Side-chain substitutions at a nanobody interface with secondary thiamine-phosphate synthase

The target is a bacterial secondary thiamine-phosphate synthase enzyme, or possibly one domain of it, with the sequence: MPRLVGPEQSRLDTFTGSLSYASSSRGEFIDITGDVSDLVWRSGVRNGIVHVHSWHTTAAIRVNENEPLLMDDFRRMLDRLAPPGGYEHDDMERRVGVPPDEPRNGHSHCQHLLLSSSESLPVQERQLLLGPWQRVFLIELDSPRQRQVTVQVAGM

The site centers on a helix running from Thr33 to Arg42, which presents Asp35, Asp38, Leu39 and Trp41. Nearby lie the strand segment Leu19 to Tyr21, the loop Leu130 to Pro132, and Arg135 on another strand.

The binder is a nanobody, numbered sequentially along its chain, and begins as: QVQLQESGGGLVQAGGSLRLSCAASGTELSKNSTGWYRQAPGKEREFVATIFYSGNIDYADSVKGRFTISRDNAKNTVYLQMNSLKPEDTAVYYCAVIEVGGTPTRYWGQGTQVTVSS

All structures and effects described here come from computation, not from experiment. Each mutant is compared with the parent sequence, meaning the best design up to that point. Substitutions are always in the binder, and the residues they contact belong to the target.

The first mutant is Phe52→Leu + Ser54→Tyr + Gly102→Arg. In CDR2, Phe52 packs against Leu19, Asp35, Asp38 and Leu39, while Ser54 touches Tyr21 and hydrogen-bonds to Asp35 through its backbone. In CDR3, the Gly102 backbone bonds to Arg135. Predicted affinity decreases. Leu52 reaches only Asp35, and Arg102 gives up the Arg135 bond and merely grazes the target loop. These losses may outweigh Tyr54's packing on Tyr21 and Ile30 and its bond to the Asp31 backbone, although the three effects cannot be separated.

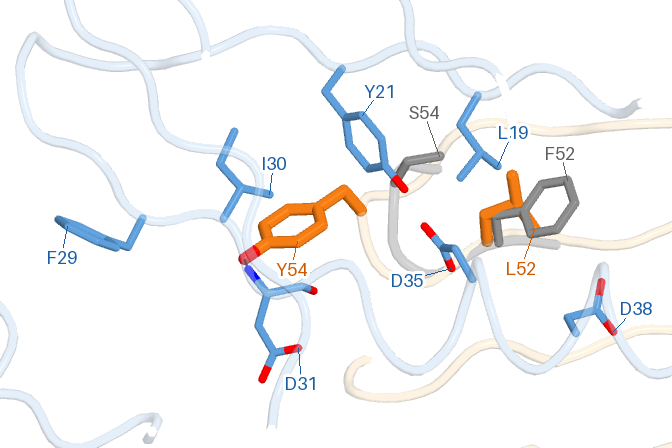
Ser54→Tyr and Phe52→Leu near target Leu19, Tyr21, Asp35 and Asp38, with old side chains in gray, new ones in orange and target residues in blue. These views use one predicted model apiece and draw its polar contacts as dashes; the description keeps to bonds found in a majority of the models.

Tyr53→Ser alters a CDR2 residue that hydrogen-bonds to Asp35 through its backbone alone. The calculation favors this mutant, which becomes the parent sequence. Ser53 keeps that bond and adds one from its side chain, although the binder's Ser54 loses its own bond to Asp35. A short hydroxyl group seems well placed to meet this carboxylate.

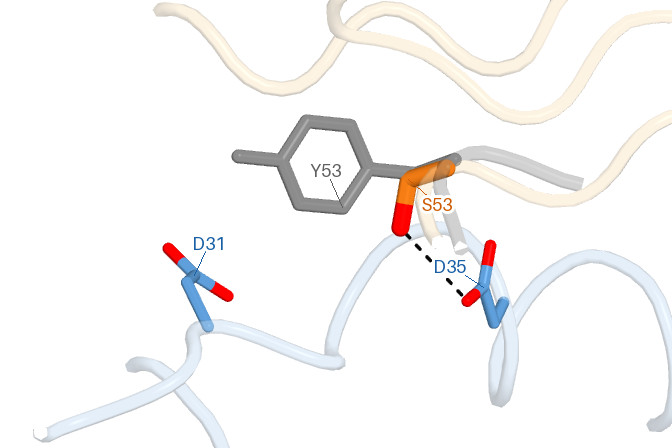
Tyr53→Ser beside target Asp31 and Asp35.

Ser53→Arg replaces that serine and its hydroxyl link to Asp35. Predicted affinity falls. Arg53 retains the backbone bond, but its side chain bonds to the Asp31 backbone and forms no salt bridge. Backbone bonds gained elsewhere, from Ser54 to Asp35 and Gly101 to Arg135, apparently do not make up for the hydroxyl.

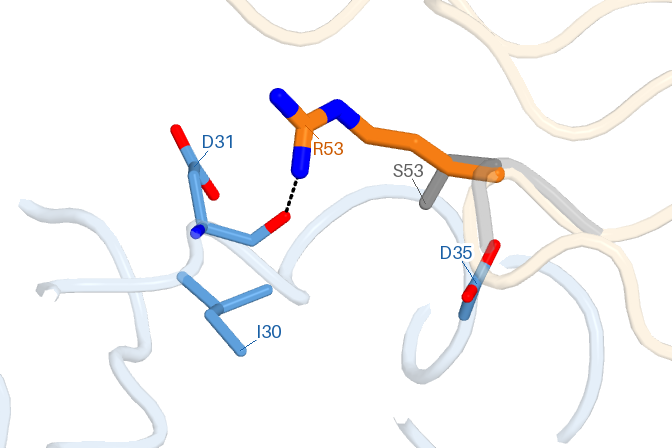
Ser53→Arg with target Ile30, Asp31 and Asp35.

Thr103→Gly removes a CDR3 side chain that only brushes Leu130, Gly131 and Pro132. Predicted affinity is essentially unchanged, and the parent sequence is kept. Gly103 just skims Pro132, while the binder's Gly101 bonds to Arg135 and Pro104 gains packing on Ser37 and Leu128. The threonine probably contributes little.

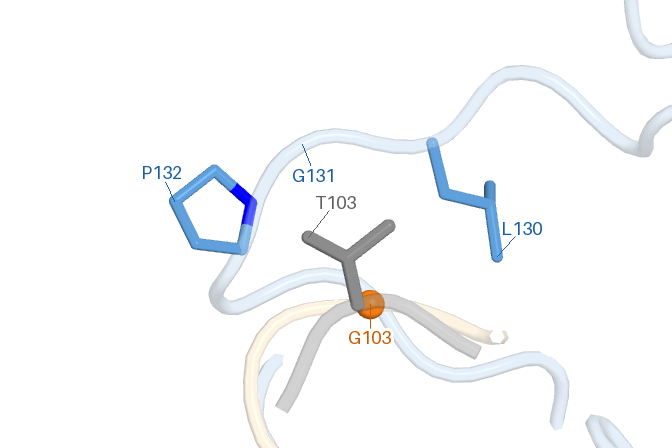
Thr103→Gly next to target Leu130, Gly131 and Pro132.

Ile98→Val shortens a CDR3 residue resting on the helix at Gly34, Ser37 and Asp38. Predicted affinity increases, and the valine is carried forward. Val98 packs only against Asp38 in this model, so added contact does not explain the gain. A smaller branched side chain may let the loop settle more easily against the helix.

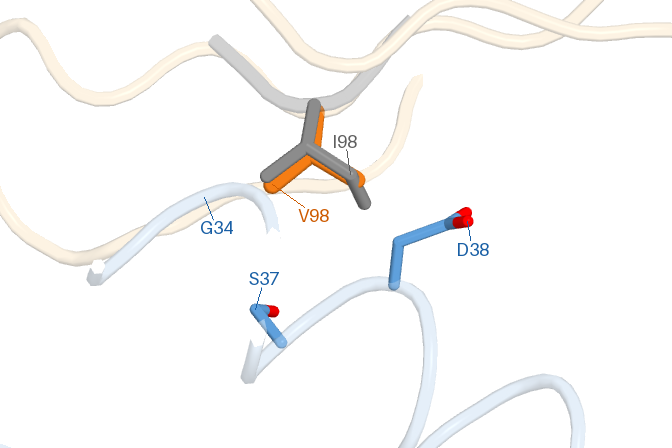
Ile98→Val against target Gly34, Ser37 and Asp38.

Thr50→His changes a CDR2 residue that can hydrogen-bond to Asp38. This substitution is disfavored by the calculation. His50 also bonds to Asp38 and packs against it, so the contacts offer no clear explanation. The ring may be too bulky for a spot already surrounded by binder side chains.

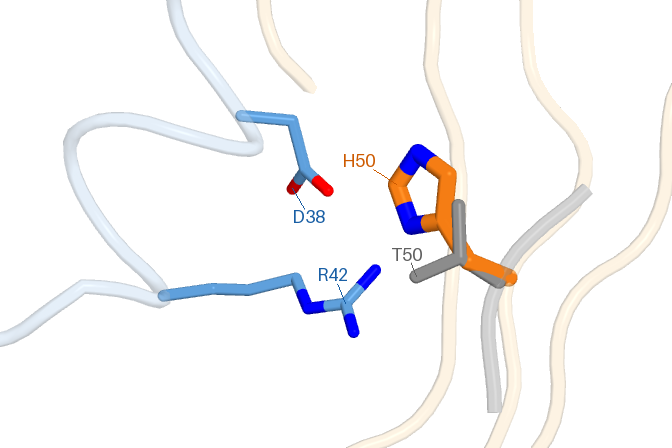
Thr50→His near target Asp38 and Arg42.

Asn32→His + Ser33→Ala + Glu99→Gln spans CDR1 and CDR3. Of the old residues, only the binder's Ser33 has steady target contact, packing on Asp38 and hydrogen-bonding to it. Predicted affinity rises, and all three substitutions enter the parent sequence. Ala33 keeps the packing without the bond, and neither His32 nor Gln99 steadily touches the target. Elsewhere, Val100 exchanges its backbone bond to Arg135 for packing, and Pro104 gains contact with Ser37. Removing a negative charge near an acidic helix could help, but no single substitution can be credited.

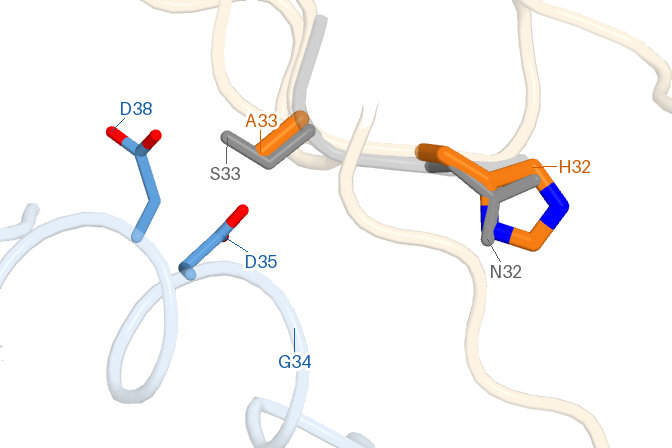
Ser33→Ala and Asn32→His with target Gly34, Asp35 and Asp38.

Thr103→Pro returns to the threonine at the fringe of the Leu130 to Pro132 loop. The calculation shows no appreciable preference, so threonine stays. Pro103 packs on Pro132, with new contacts from the binder's Thr50 to Asp38 and Pro104 to Thr33. That both glycine and proline are tolerated suggests a peripheral position.

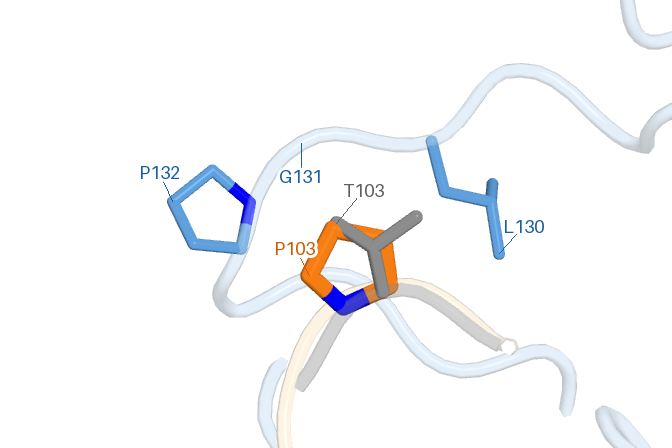
Thr103→Pro beside target Leu130, Gly131 and Pro132.

Val98→Ile restores the original residue in place of a valine that now touches Gly34 and Asp38. Predicted affinity decreases sharply. Ile98 packs on Ser37 and Asp38 but leaves Gly34, and the binder's Gly101 loses its backbone bond to Arg135. The extra carbon plausibly displaces CDR3, and valine is now preferred in two different backgrounds.

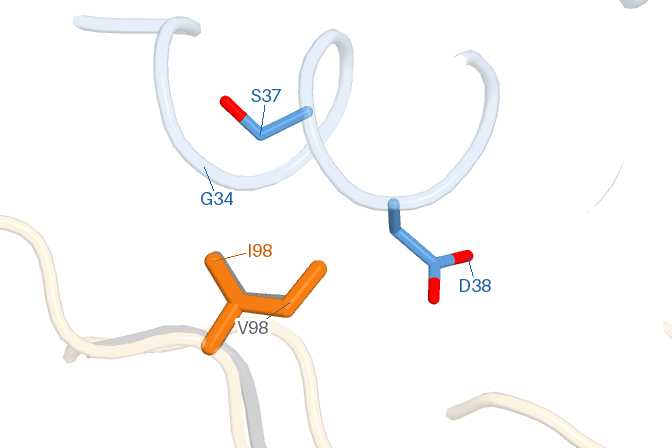
Val98→Ile against target Gly34, Ser37 and Asp38.

Arg106→Tyr exchanges a CDR3 residue that forms a salt bridge with Asp38 and lies against Trp41. The mutant is strongly disfavored by the calculation, and no reliable binding pose emerges. Tyrosine could in principle pack on tryptophan, but it lacks the positive charge that probably anchors the loop at Asp38.

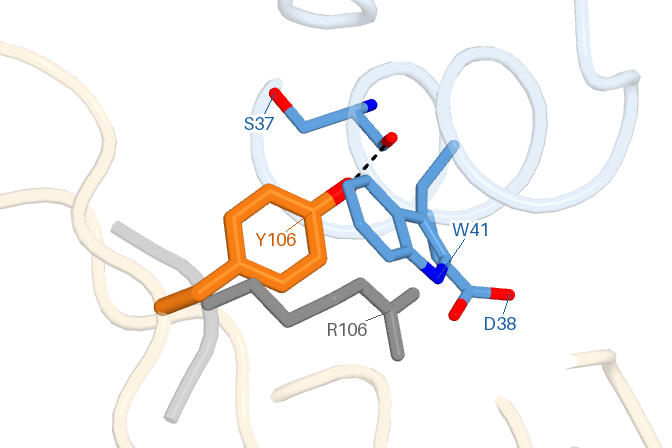
Arg106→Tyr with target Ser37, Asp38 and Trp41.

In Ser54→His + Val100→Glu + Thr103→Val, the old residues touch Tyr21, Thr33 and Arg135, and the edge of the target loop, respectively. A large decrease in predicted affinity follows. His54 packs on Tyr21 and Ile30, and Val103 on Pro132. Glu100 forms a salt bridge with Arg135 and bonds to the Gly34 backbone, but lies close to the like-charged Asp31. The binder's backbone bond to Arg135 also moves from Gly101 to Gly102. Repulsion may offset the new salt bridge, though its share is uncertain.

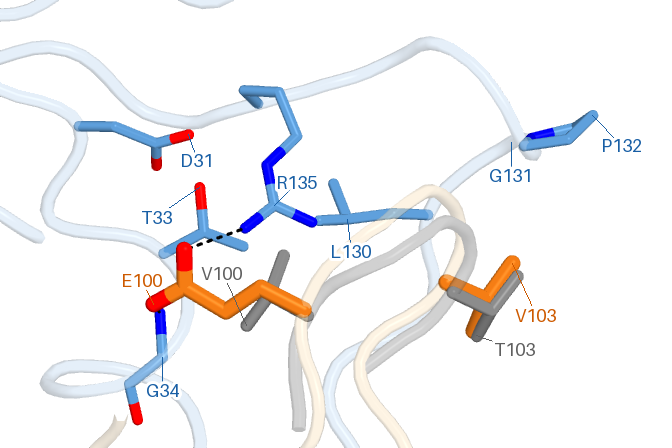
Val100→Glu and Thr103→Val near target Asp31, Thr33, Pro132 and Arg135.

Ser54→Arg + Val98→Ser + Arg106→Ile alters the contact with Tyr21, the packing on Gly34 and Asp38, and the arginine spanning Asp38 and Trp41. Predicted affinity drops steeply, and the complex cannot be modelled with confidence. Loss of the Arg106 salt bridge could be sufficient, given the tyrosine result, but the other substitutions may contribute.

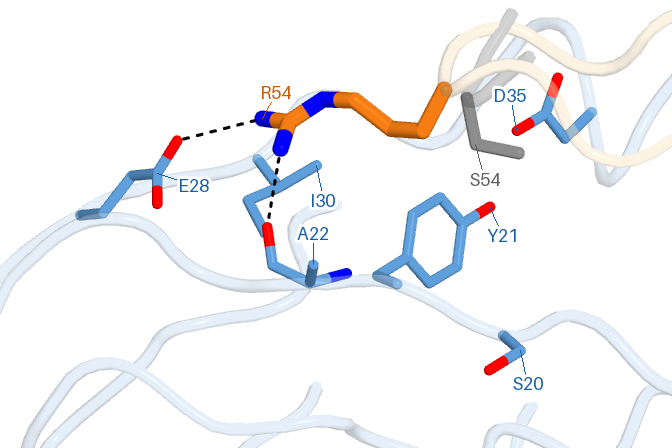
Ser54→Arg near target Ser20, Tyr21, Ile30 and Asp35.

Ser53→Arg + Asp58→Trp + Pro104→Gly involves the serine bonded to Asp35, a CDR2 aspartate paired with Arg42, and a CDR3 proline packed on Ser37 and Leu130. The calculation heavily disfavors the combination and leaves its placement uncertain. Arg53 was already unfavorable alone. In addition, tryptophan cannot form the Arg42 salt bridge, and glycine probably loosens the loop.

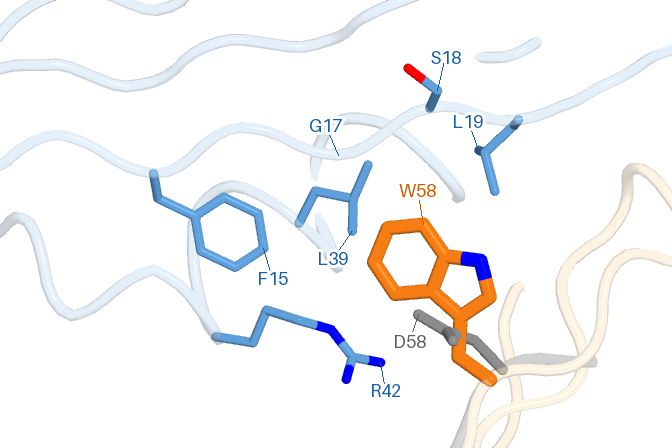
Asp58→Trp near target Leu19, Leu39 and Arg42.

Pro104→His changes only the proline that rests on Ser37 and Leu130. Predicted affinity is much lower. His104 keeps Leu130 and bonds to the Gln134 backbone, but no longer touches Ser37. The binder's Val98 also loses Gly34, and Gly101 loses Arg135. These wider changes suggest that the compact, rigid proline holds CDR3 in shape.

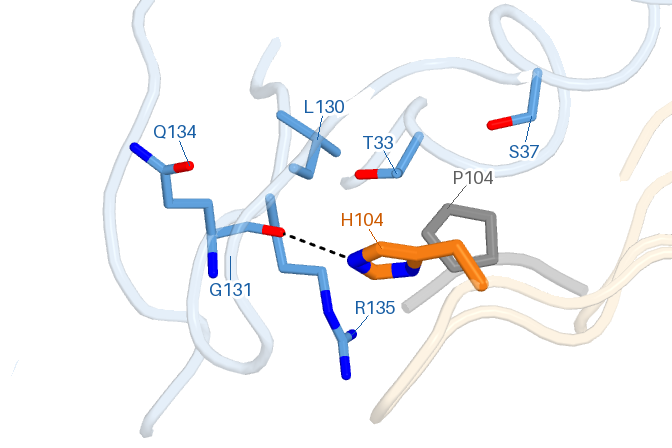
Pro104→His among target Ser37, Leu130, Gln134 and Arg135.

Ser53→Asn + Thr103→Tyr + Arg106→Tyr replaces the hydroxyl at Asp35, the light contact with the target loop, and the arginine at Asp38 and Trp41. This mutant is strongly disfavored by the calculation, with no dependable pose. Since Tyr106 alone behaves the same way, little can be concluded about Asn53 or Tyr103.

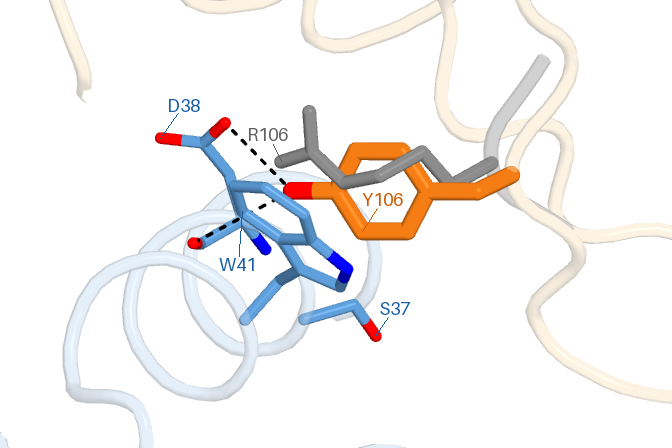
Arg106→Tyr beside target Ser37, Asp38 and Trp41.

Phe52→Asn removes the aromatic ring lying across Leu19, Asp35 and Leu39. Predicted affinity decreases. Asn52 touches only Asp35, as leucine did earlier. A large nonpolar side chain appears necessary to cover both target leucines.

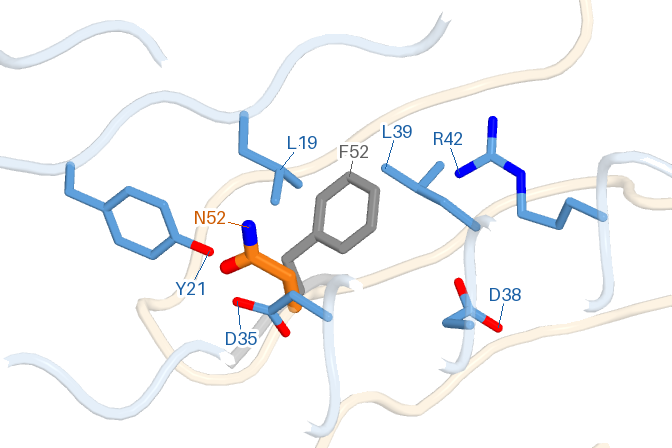
Phe52→Asn with target Leu19, Asp35 and Leu39.

Phe52→Arg + Asp58→Gln + Val100→Gln affects the same ring, the salt bridge to Arg42, and the packing on Thr33 and Arg135. Predicted affinity declines greatly. Arg52 touches Leu19 and forms salt bridges with Asp35 and Asp38, but leaves Leu39 and approaches the like-charged Arg42. Gln58 holds Arg42 only by a hydrogen bond, while Gln100 bonds to Arg135 and the Gly34 backbone. The binder's Ser53 loses Asp35, and Ser54 loses Tyr21. Together, the new polar contacts seem a poor exchange for the original CDR2 fit.

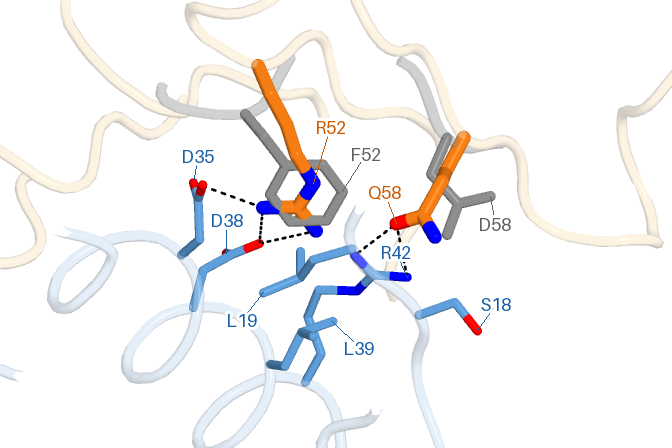
Phe52→Arg and Asp58→Gln near target Leu19, Asp35, Asp38 and Arg42.

Arg106→Gly deletes the side chain that engages Asp38 and Trp41. Predicted affinity falls markedly, and no trustworthy pose is found. Because both a large and a minimal replacement are so disfavored, the likely cause is loss of the arginine's own interactions rather than crowding.

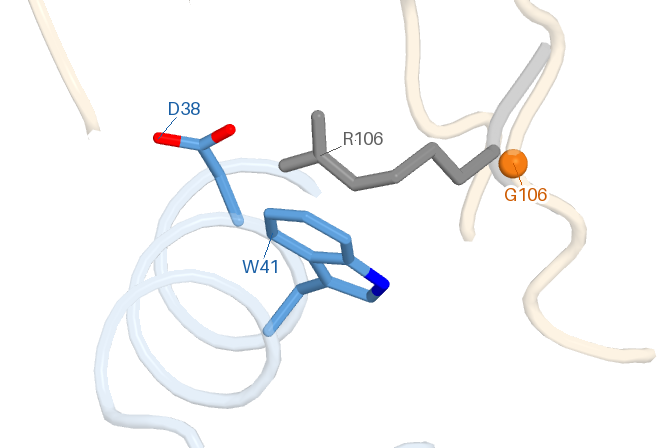
Arg106→Gly with target Asp38 and Trp41, the mutant being overlaid on the earlier design's pose.

The best design overall carries Asn32→His + Ser33→Ala + Tyr53→Ser + Ile98→Val + Glu99→Gln. Its predicted affinity is far above that of the starting nanobody, and its interface is modelled with confidence. Its sequence is: QVQLQESGGGLVQAGGSLRLSCAASGTELSKHATGWYRQAPGKEREFVATIFSSGNIDYADSVKGRFTISRDNAKNTVYLQMNSLKPEDTAVYYCAVVQVGGTPTRYWGQGTQVTVSS

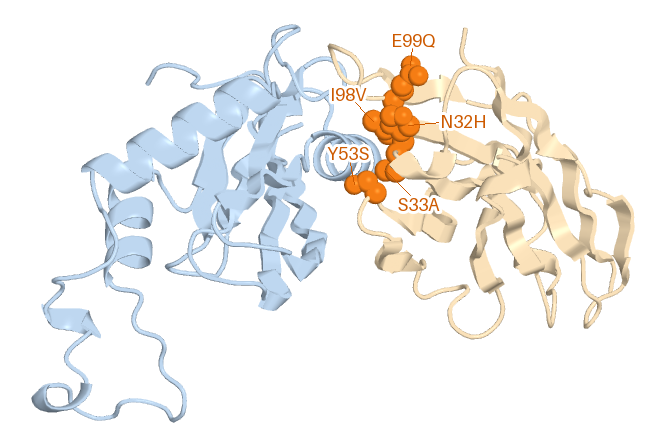
The whole final complex, with the target in pale blue, the binder in pale orange and side chains that differ from the start as orange spheres.

The predictions favor a binder that meets the target helix with well-placed charges and close packing. Binder position 106 calls for arginine, pairing with Asp38 and lying on Trp41. Position 52 prefers an aromatic ring across Leu19 and Leu39, position 53 a small hydroxyl for Asp35, and position 98 valine rather than isoleucine. Pro104 suits the space at Ser37 and Leu130, whereas position 103 tolerates glycine or proline. His32, Ala33 and Gln99 are favored as a group.

Other contacts are worth retaining, though they are not tested individually. The binder's Asp58 pairs with Arg42, Asn56 bonds to the Ser20 backbone, and Val100 and Gly101 engage Arg135. In the framework, Tyr37 bonds to Asp38 and joins Arg45 and Trp108 around Trp41, while Phe47 packs on Arg42.

The calculations argue against removing Arg106, shrinking Phe52, or introducing the bulkier residues tried at positions 50, 53, 98 and 104. They also suggest caution with new charges that gain a salt bridge while approaching a like charge, as happens near the target's Asp31 and Arg42.